# Reading an antibody interface, mutation by mutation

Our target is an acyl-CoA thioester hydrolase from Arcobacteraceae: MQIRVYYEDTDAGGVVYHANYLKYCERARSEFFFQAGLTPVIDDAHFVIRKMDCDFLKSAFFADMLDVTSRIEIINRASFVMIQEIKRNGEVLFRTRATLVLAKDGKPKKIDSNIKDLLQSLFAKIEQ

Our starting binder is an antibody Fv: VH: QVQLVQSGAEVKKPGASVKVSCKASGYTFTNGKINWMRQAPGQGLEWMGWIDPRYGTTTYADKFQGRVTFTLDTSISTAYMELSRLRSDDTAVYYCARDGGFGGSLGKWGQGTLVTVSS VL: DVVMTQSPLSLPVTLGQPASISCRSSQSLEAGNDINLLHWYLQKPGQSPQLLIYLNKYRVSGVPDRFSGSGSGTDFTLKISRVEAEDVGVYYCMQSDQQPFTFGQGTKLEIK

In silico complex, binder last:
């Protein structure tokens, strides 16, 4: 997924404020659903980040064109882990390992076999 | 558990309006669009449109644009469908159904409301 | 509008035998990544429709595993491996890829 950096994403020096990398990652995750004609809501549950491990490797700047990549590392019974990277011309600027859960009415929802297969289908890497 | 309970059957004359209610329970009302369908006697299902309780936004099928209005009362978790300028071919069972986030699939349906339009 | 065409429209079946219902769309319903925006409903006599299968292949909780959906793009099939008396009713396919959402004409399944 490609994202243009706008002034609203930067500090006074034109440098992307670190919290906006998380917003770019969220947009990228959601876009897999939108491009499949879905929304990121499954059986009344929505995704909540339980934990993120973030590496801020290099700065992004105003007007940069960024590429956000996303893949599933593992799907557990109540959570799944995603690896996302933000790149500029192939160079990784930011990397995160995010643990997500489905939440319904403030309670965790299990990832049953239907949801697991759906997530694998949505985030399948195209090998060509 | 998710339930949608609709208002009772109605008999109307041509040219009148009808307002059907759909009371939701067992979930957070803003989670999922309320869709409206109808089924004429002995016929198939026809989608009329939806209302999104989160934003109050509506989409109407072109066939019903200008005659149908969807509204909400979020304080009582209720959606409404009003059809105006009724004709005899509007005689049908009207259904509300909830989209639970599986790509427009309609996982829970109300029991239906028969609207009969006759002179 | 996307036209949904079901066949057969009437399906008499001997109890315990398989049944197959075809649904064809005028446009592809594939949204990518093997996801098809096609759903199956059963309307039992005197009842409102109930969702059986969503996104072509996922059974709703409580739906017996004798029901399965297959196909992709424009051609879809609902199969019942062994028809039971409770399966009587009218089956509808529905697409949610394009507005207006549209249903097939229905297939009335009856026991011979």
């Amino acid at each position: 997924m490609q994202i243009r950096v706008y002034y609203e994403d930067t500090d006074a020096g034109g440098v992307v404020y670190h919290a906006n990398y998380l917003k770019y990652c969220e947009r990228a995750r959601s876009e897999f659903f939108f491009q499949a004609g879905l929304t990121p809501v499954i059986d009344d549950a929505h995704f909540v980040i339980r934990k993120m491990d973030c590496d801020f490797l290099k700065s992004a700047f105003f007007a940069d064109m960024l590429d956000v990549t996303s893949r599933i590392e593992i799907i557990n019974r109540a959570s799944f882990v995603m690896i996302q990277e933000i790149k500029r011309n192939g160079e990784v600027l930011f990397r995160t390992r995010a643990t997500l859960v489905l939440a319904k009415d403030g309670k965790p929802k299990k990832i049953d076999s239907n949801i697991k297969d759906l997530l694998q289908s949505l985030f399948a890497k195209i090998e060509q | 558990q998710v339930q949608l309970v609709q208002s009772g059957a109605e008999v109307k004359k041509p040219g009148a309006s009808v307002k059907v209610s759909c009371k939701a329970s067992g979930y957070t009302f803003t989670n999922g669009k309320i869709n409206w369908m109808r089924q004429a006697p002995g016929q198939g299902l026809e989608w009329m449109g939806w209302i999104d309780p989160r934003y109050g936004t509506t989409t109407y099928a072109d066939k019903f644009q200008g005659r149908v209005t969807f509204t909400l009362d979020t304080s009582i978790s209720t959606a409404y469908m009003e059809l105006s300028r009724l004709r005899s071919d509007d005689t049908a069972v009207y259904y509300c159904a909830r989209d639970g986030g599986f790509g427009g699939s309609l996982g829970k349906w109300g029991q239906g409301t028969l609207v009969t339009v006759s002179s | 509008d996307v036209v949904m065409t079901q066949s057969p429209l009437s399906l008499p079946v001997t109890l315990g035998q398989p049944a197959s219902i075809s649904c064809r769309s005028s446009q592809s319903l594939e949204a990518g990544n093997d996801i098809n925006l096609l759903h199956w409903y059963l309307q039992k006599p005197g009842q409102s429709p109930q969702l059986l299968i969503y996104l072509n292949k996922y059974r709703v909780s409580g739906v017996p595993d004798r029901f399965s959906g297959s196909g992709s793009g424009t051609d879809f099939t609902l199969k019942i491996s062994r028809v039971e008396a409770e399966d009587v009713g009218v089956y509808y396919c529905m697409q949610s890829d394009q507005q207006p959402f549209t249903f097939g004409q229905g297939t009335k399944l009856e026991i011979k």

Each chain is numbered sequentially, without an antibody numbering scheme. Binder residues are marked heavy or light, and all others belong to the target. Every structure and verdict here comes from computation, and none from experiment.

The site has a nonpolar patch, where the helical residues A36, L118 and L122 join the loop residues L38 and I42. It also carries negative charge, from D43 and D44 in a loop and D117 on a helix. At the start, heavy CDR3 meets the acidic loop, while light CDR1 and CDR2 lie mainly against the helices. We compare each mutant with the incumbent, the best design so far, which stays in place until something outranks it.

## Heavy F102P and light I35V

We begin with two hydrophobic residues. Heavy F102, in CDR3, rests against I42, D43 and L118, and light I35, in CDR1, against A36, L118 and L122.

The mutant ranks far worse, with no reliable binding pose. Proline may distort the heavy loop, and valine may fall short of the helices, but we cannot divide the blame.

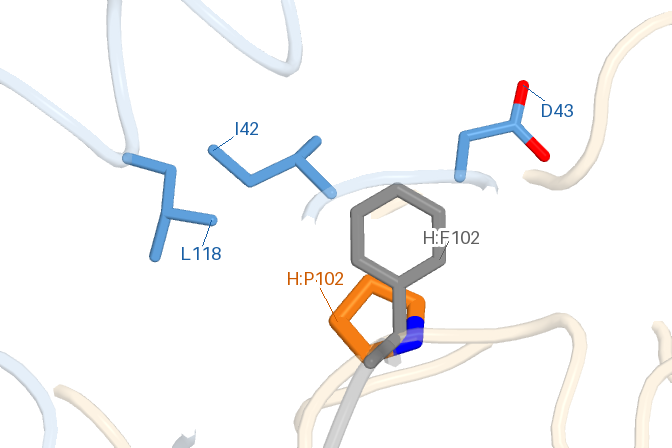
Heavy F102P is laid onto the earlier pose beside I42, D43 and L118, with the old side chain gray, the new one orange and target residues blue. In every panel, a dashed line is a polar contact in that particular model; the text counts only contacts that most of the models share.

## Heavy F102Q and light Y54Q

Now glutamine replaces both that phenylalanine and light Y54, a framework residue that only grazes N114.

This pair is predicted to be strongly deleterious, and the binder's placement becomes uncertain. A polar amide plausibly suits I42 and L118 poorly, though losing the framework ring could also matter.

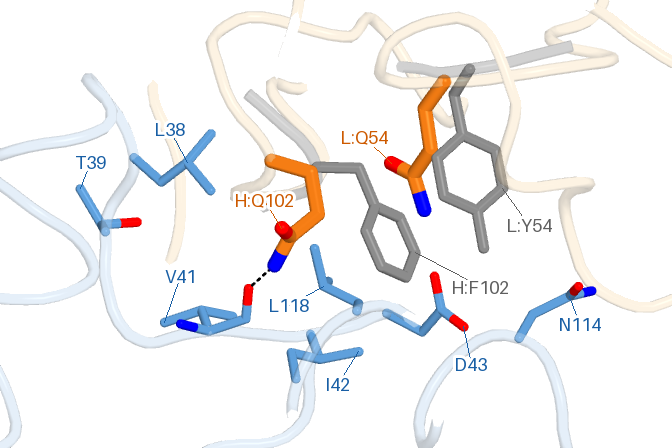
Heavy F102Q and light Y54Q appear with target residues including L38, I42, D43, N114 and L118.

## Light Y58Q

Light Y58, in CDR2, lies along N114, D117 and L118 and hydrogen-bonds to D117. Can glutamine stand in for it?

It ranks far worse, and no dependable pose emerges. Glutamine can form hydrogen bonds, but probably cannot cover the helix as a broad ring does.

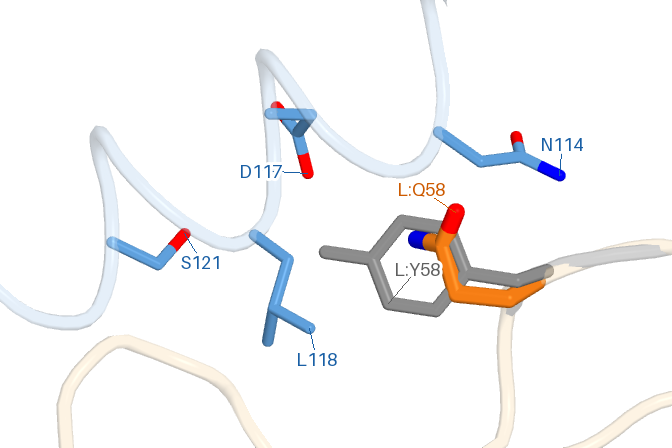
Light Y58Q is laid onto the earlier pose near N114, D117, L118 and S121.

## Light G32V

Light G32, in CDR1, has no consistent contact with the target. Valine gives it a small, branched side chain.

The mutation is predicted to be beneficial, and this mutant becomes the incumbent. Light V32 settles against A36, while light N33 gives up its packing and hydrogen bond with L122. Covering the small nonpolar A36 appears to be worth that trade.

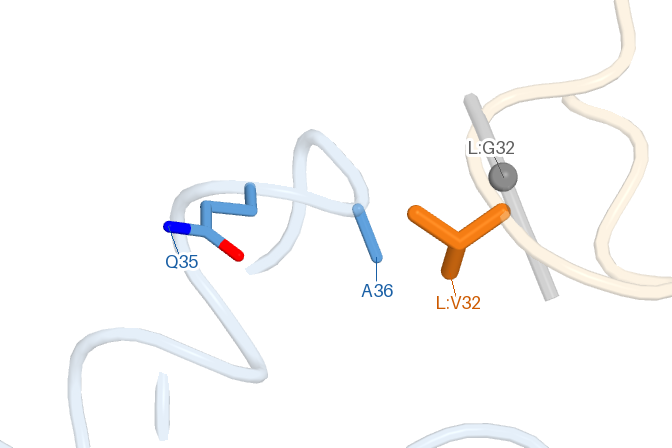
Light G32V is shown beside Q35 and A36.

## Light Y58F

In this incumbent, light Y58 keeps its packing and hydrogen-bonds to D117 and the L118 backbone. Phenylalanine removes only its hydroxyl.

That is enough to rank far worse and leave the pose unresolved. We can infer that the ring alone is insufficient, and that the hydroxyl helps anchor it to the helix.

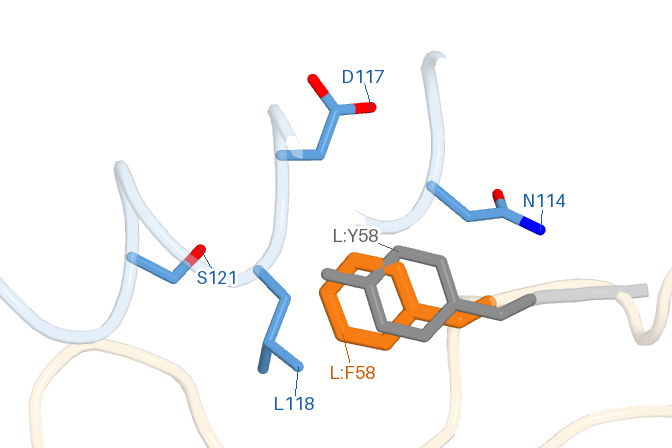
Light Y58F appears with N114, D117, L118 and S121.

## Heavy Y27K and light I35S

Heavy Y27, in CDR1, makes no lasting target contact, whereas light I35 nestles among A36, L118, S121 and L122.

Together, the mutations are predicted to be strongly deleterious, with no trustworthy pose. Serine likely leaves a nonpolar patch uncovered, although losing the heavy tyrosine might separately unsettle its own loop.

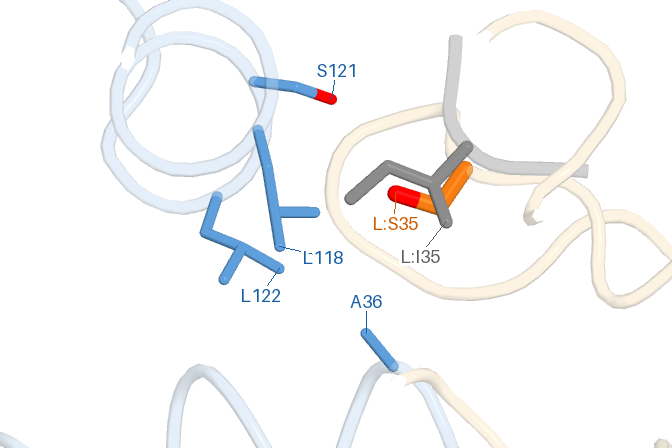
Light I35S is drawn among A36, L118, S121 and L122.

## Heavy G101N

Heavy G101, in CDR3, just brushes V41. Asparagine adds a polar side chain near the acidic loop.

The prediction is neutral, so the incumbent keeps its glycine. Heavy N101 does hydrogen-bond to D43, but that may only repay the cost of taking polar groups out of water.

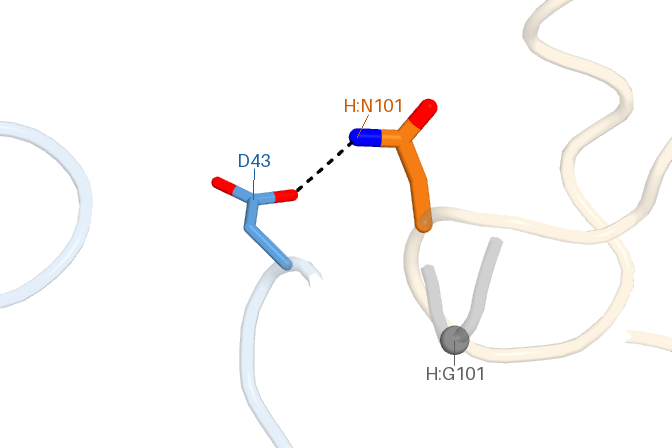
Heavy G101N is shown by D43, with the old binder laid onto the new pose.

## Light L55S

Light L55, in CDR2, leans on L118, leucine against leucine. Serine is shorter and polar.

This mutant ranks far worse and cannot be placed with confidence. The likely cause is lost hydrophobic packing against the helix.

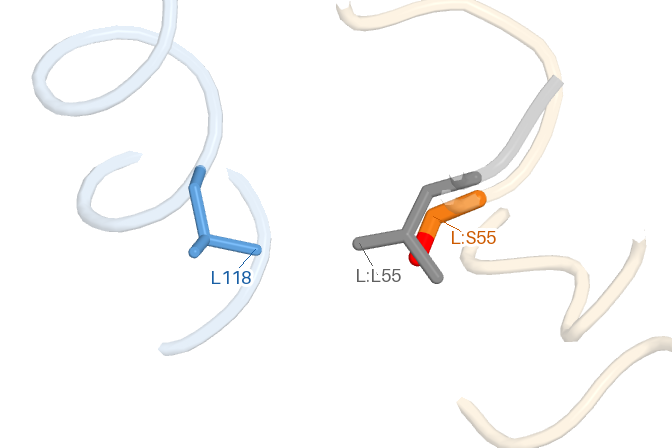
Light L55S appears next to L118.

## Light Y58E

We return to light Y58, with its ring along the helix and its hydrogen bonds to D117 and L118, and substitute glutamate.

The predicted effect is strongly deleterious, and no convincing pose remains. Repulsion from D117 may contribute, but uncharged glutamine also fares badly, so losing tyrosine may be explanation enough.

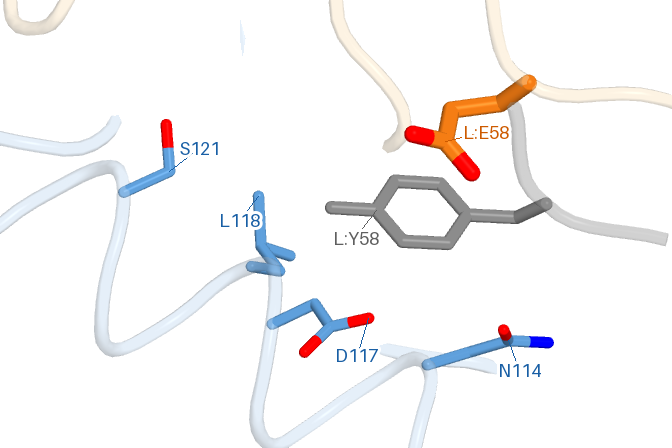
Light Y58E is shown with N114, D117, L118 and S121.

## Heavy G101V

Heavy G101, with its glancing touch on V41, now becomes valine.

The mutant ranks better and takes over as incumbent. Heavy V101 presses against D43, and their backbones share a hydrogen bond. Heavy F102 trades D43 for L38 and L118, and heavy N31 gains contact with D44. Valine branches close to the backbone, so it may hold the loop in a useful shape that flexible glycine and asparagine do not enforce.

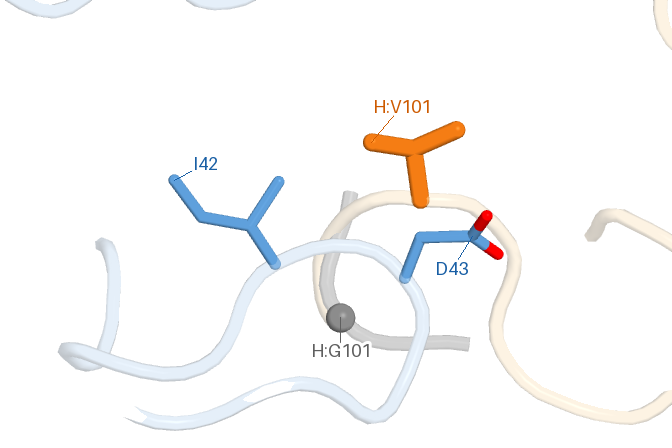
Heavy G101V is shown by I42 and D43, with the old binder laid onto the new pose.

## Heavy T28K

Heavy T28, in CDR1, hydrogen-bonds to D105. Lysine brings a positive charge to this acidic neighborhood.

The mutation is predicted to be neutral and is not carried forward. Heavy K28 finds no stable partner, which suggests that the threonine's hydrogen bond is dispensable. Nearby opposite charges do not guarantee a salt bridge.

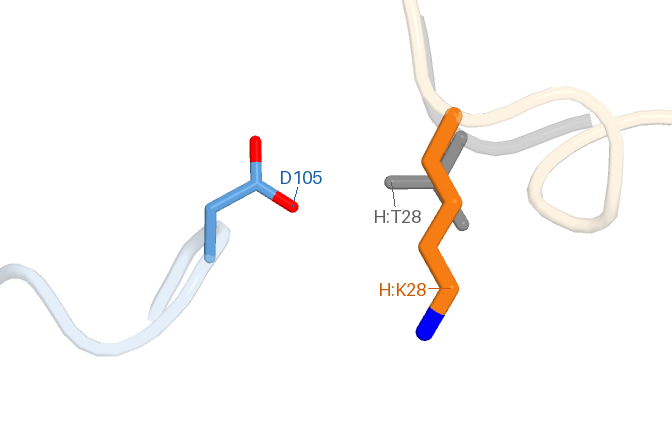
Heavy T28K is drawn with D105.

## Heavy G32S and heavy F102V

Heavy G32, in CDR1, has no regular target contact. Heavy F102 by now sits against L38, I42 and L118.

This pair ranks better, and both mutations enter the incumbent. Heavy S32 skims D44, heavy V102 retains only the L38 contact, and light L55 picks up packing with L118. A compact hydrophobic residue may let the loops seat more comfortably, or serine may steady heavy CDR1. Neither mutation is tested alone, so neither gets the credit.

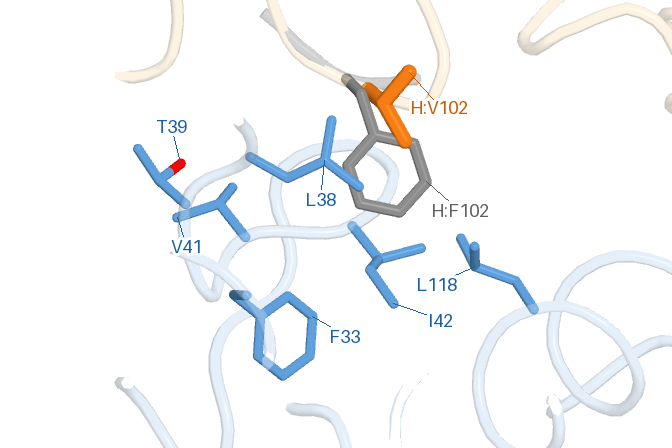
Heavy F102V appears among F33, L38, T39, V41, I42 and L118.

## Heavy V102P and light Y58F

Proline replaces heavy V102, which touches L38, while light Y58 loses the hydroxyl from its position against N114, D117 and L118.

The combination ranks far worse. Heavy P102 still meets L38, and light F58 still meets D117 and L118, but without hydrogen bonds. Heavy CDR1 loses contacts with D44 and D105, although light N33 gains a hydrogen bond to the L122 backbone. Light Y58F is damaging by itself in an earlier incumbent, so we cannot say how much proline adds.

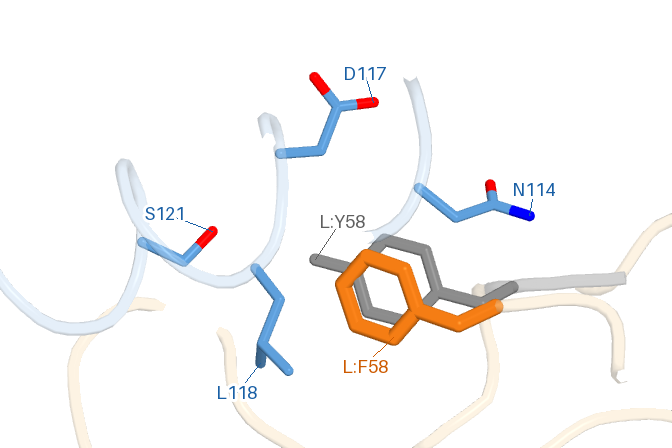
Light Y58F is drawn against N114, D117, L118 and S121.

## Heavy G100V and light L37F

Heavy G100, in CDR3, has no persistent target contact in this incumbent, and light L37, in CDR1, rests on L38. Both mutations add bulk.

They are predicted to be strongly deleterious together. Heavy V100 makes a backbone hydrogen bond with D43, and light F37 spreads over A36, G37 and L38. However, heavy N31 loses its hydrogen bond to D105, and light L55 loses L118. The extra volume may wedge other parts of the interface apart.

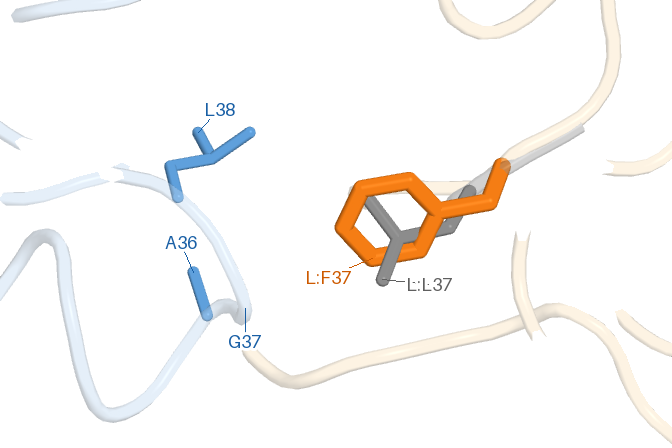
Light L37F is shown beside A36, G37 and L38.

## Light Y58R

Light Y58 still packs along the helix and hydrogen-bonds to D117 and the L118 backbone. What about arginine, with a charge opposite to that of D117?

The mutant ranks far worse. Light R58 forms a salt bridge with D117 and touches L118, but light K57 loses its own bridge. Arginine seems merely to take its neighbor's partner, while giving up the N114 contact and the hydrogen bond to L118.

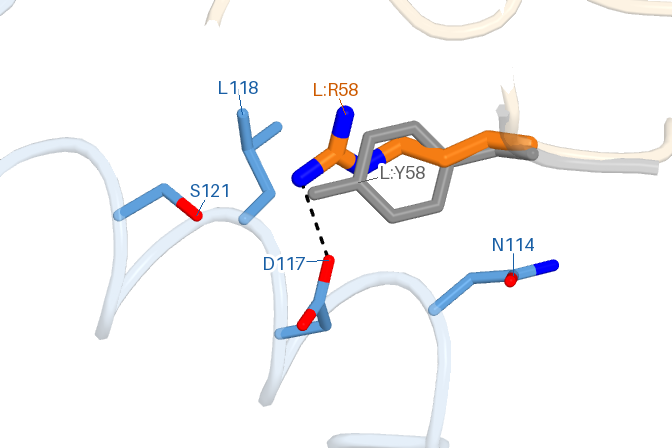
Light Y58R appears with N114, D117, L118 and S121.

## Light K57T

That neighbor in CDR2, light K57, pairs with D117 in the incumbent. Threonine is shorter and uncharged.

The mutation is predicted to be deleterious, and the incumbent stands. Light T57 makes no sustained contact, and light Y58 loses its hydrogen bond to D117, though light N33 gains one to the L122 backbone. Lysine probably supplies attraction and also helps align D117 with the tyrosine.

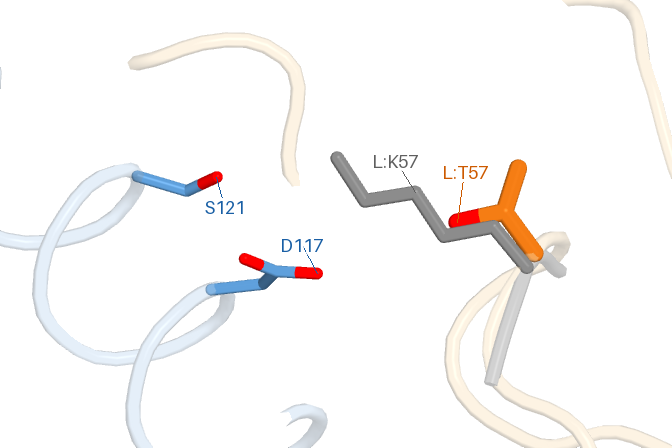
Light K57T is shown near D117 and S121.

## Light G32V with heavy G32S, G101V and F102V

The best design of the series carries these four mutations and ranks far better than the start, with a confidently predicted interface.

Here is its sequence: VH: QVQLVQSGAEVKKPGASVKVSCKASGYTFTNSKINWMRQAPGQGLEWMGWIDPRYGTTTYADKFQGRVTFTLDTSISTAYMELSRLRSDDTAVYYCARDGVVGGSLGKWGQGTLVTVSS VL: DVVMTQSPLSLPVTLGQPASISCRSSQSLEAVNDINLLHWYLQKPGQSPQLLIYLNKYRVSGVPDRFSGSGSGTDFTLKISRVEAEDVGVYYCMQSDQQPFTFGQGTKLEIK

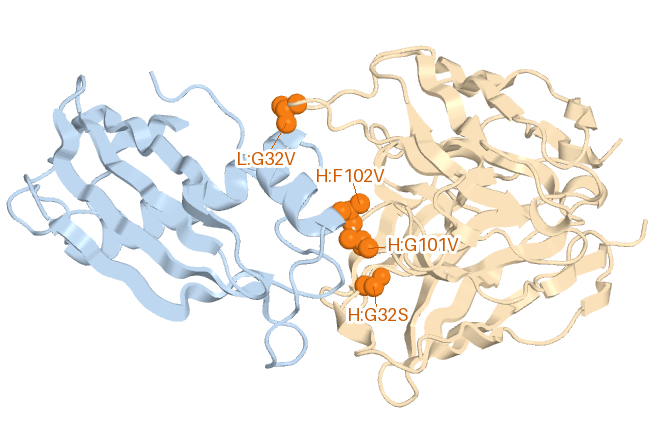
The whole complex is shown with the target pale blue, the binder pale orange and side chains that differ from the start as orange spheres.

So what does this target want? At the helix bearing D117, the predictions favor tyrosine at light 58, with both ring and hydroxyl, beside lysine at light 57. Across the nonpolar patch, they favor aliphatic side chains: valine at light 32, leucine at light 55 and, judging only from paired mutations, isoleucine at light 35, leucine at light 37 and valine at heavy 102. At the acidic loop, they favor valine at heavy 101, its backbone paired with D43. Heavy R98 forms a salt bridge with D44 in both the starting and final models, though no mutant tests it.

The predictions argue against replacing light Y58, removing the charge of light K57 or making the hydrophobic contacts polar. Less directly, they warn against proline at heavy 102 and against enlarging heavy 100 and light 37 together. Above all, they favor modest nonpolar side chains that fit the surface while leaving the polar anchors at D117 intact.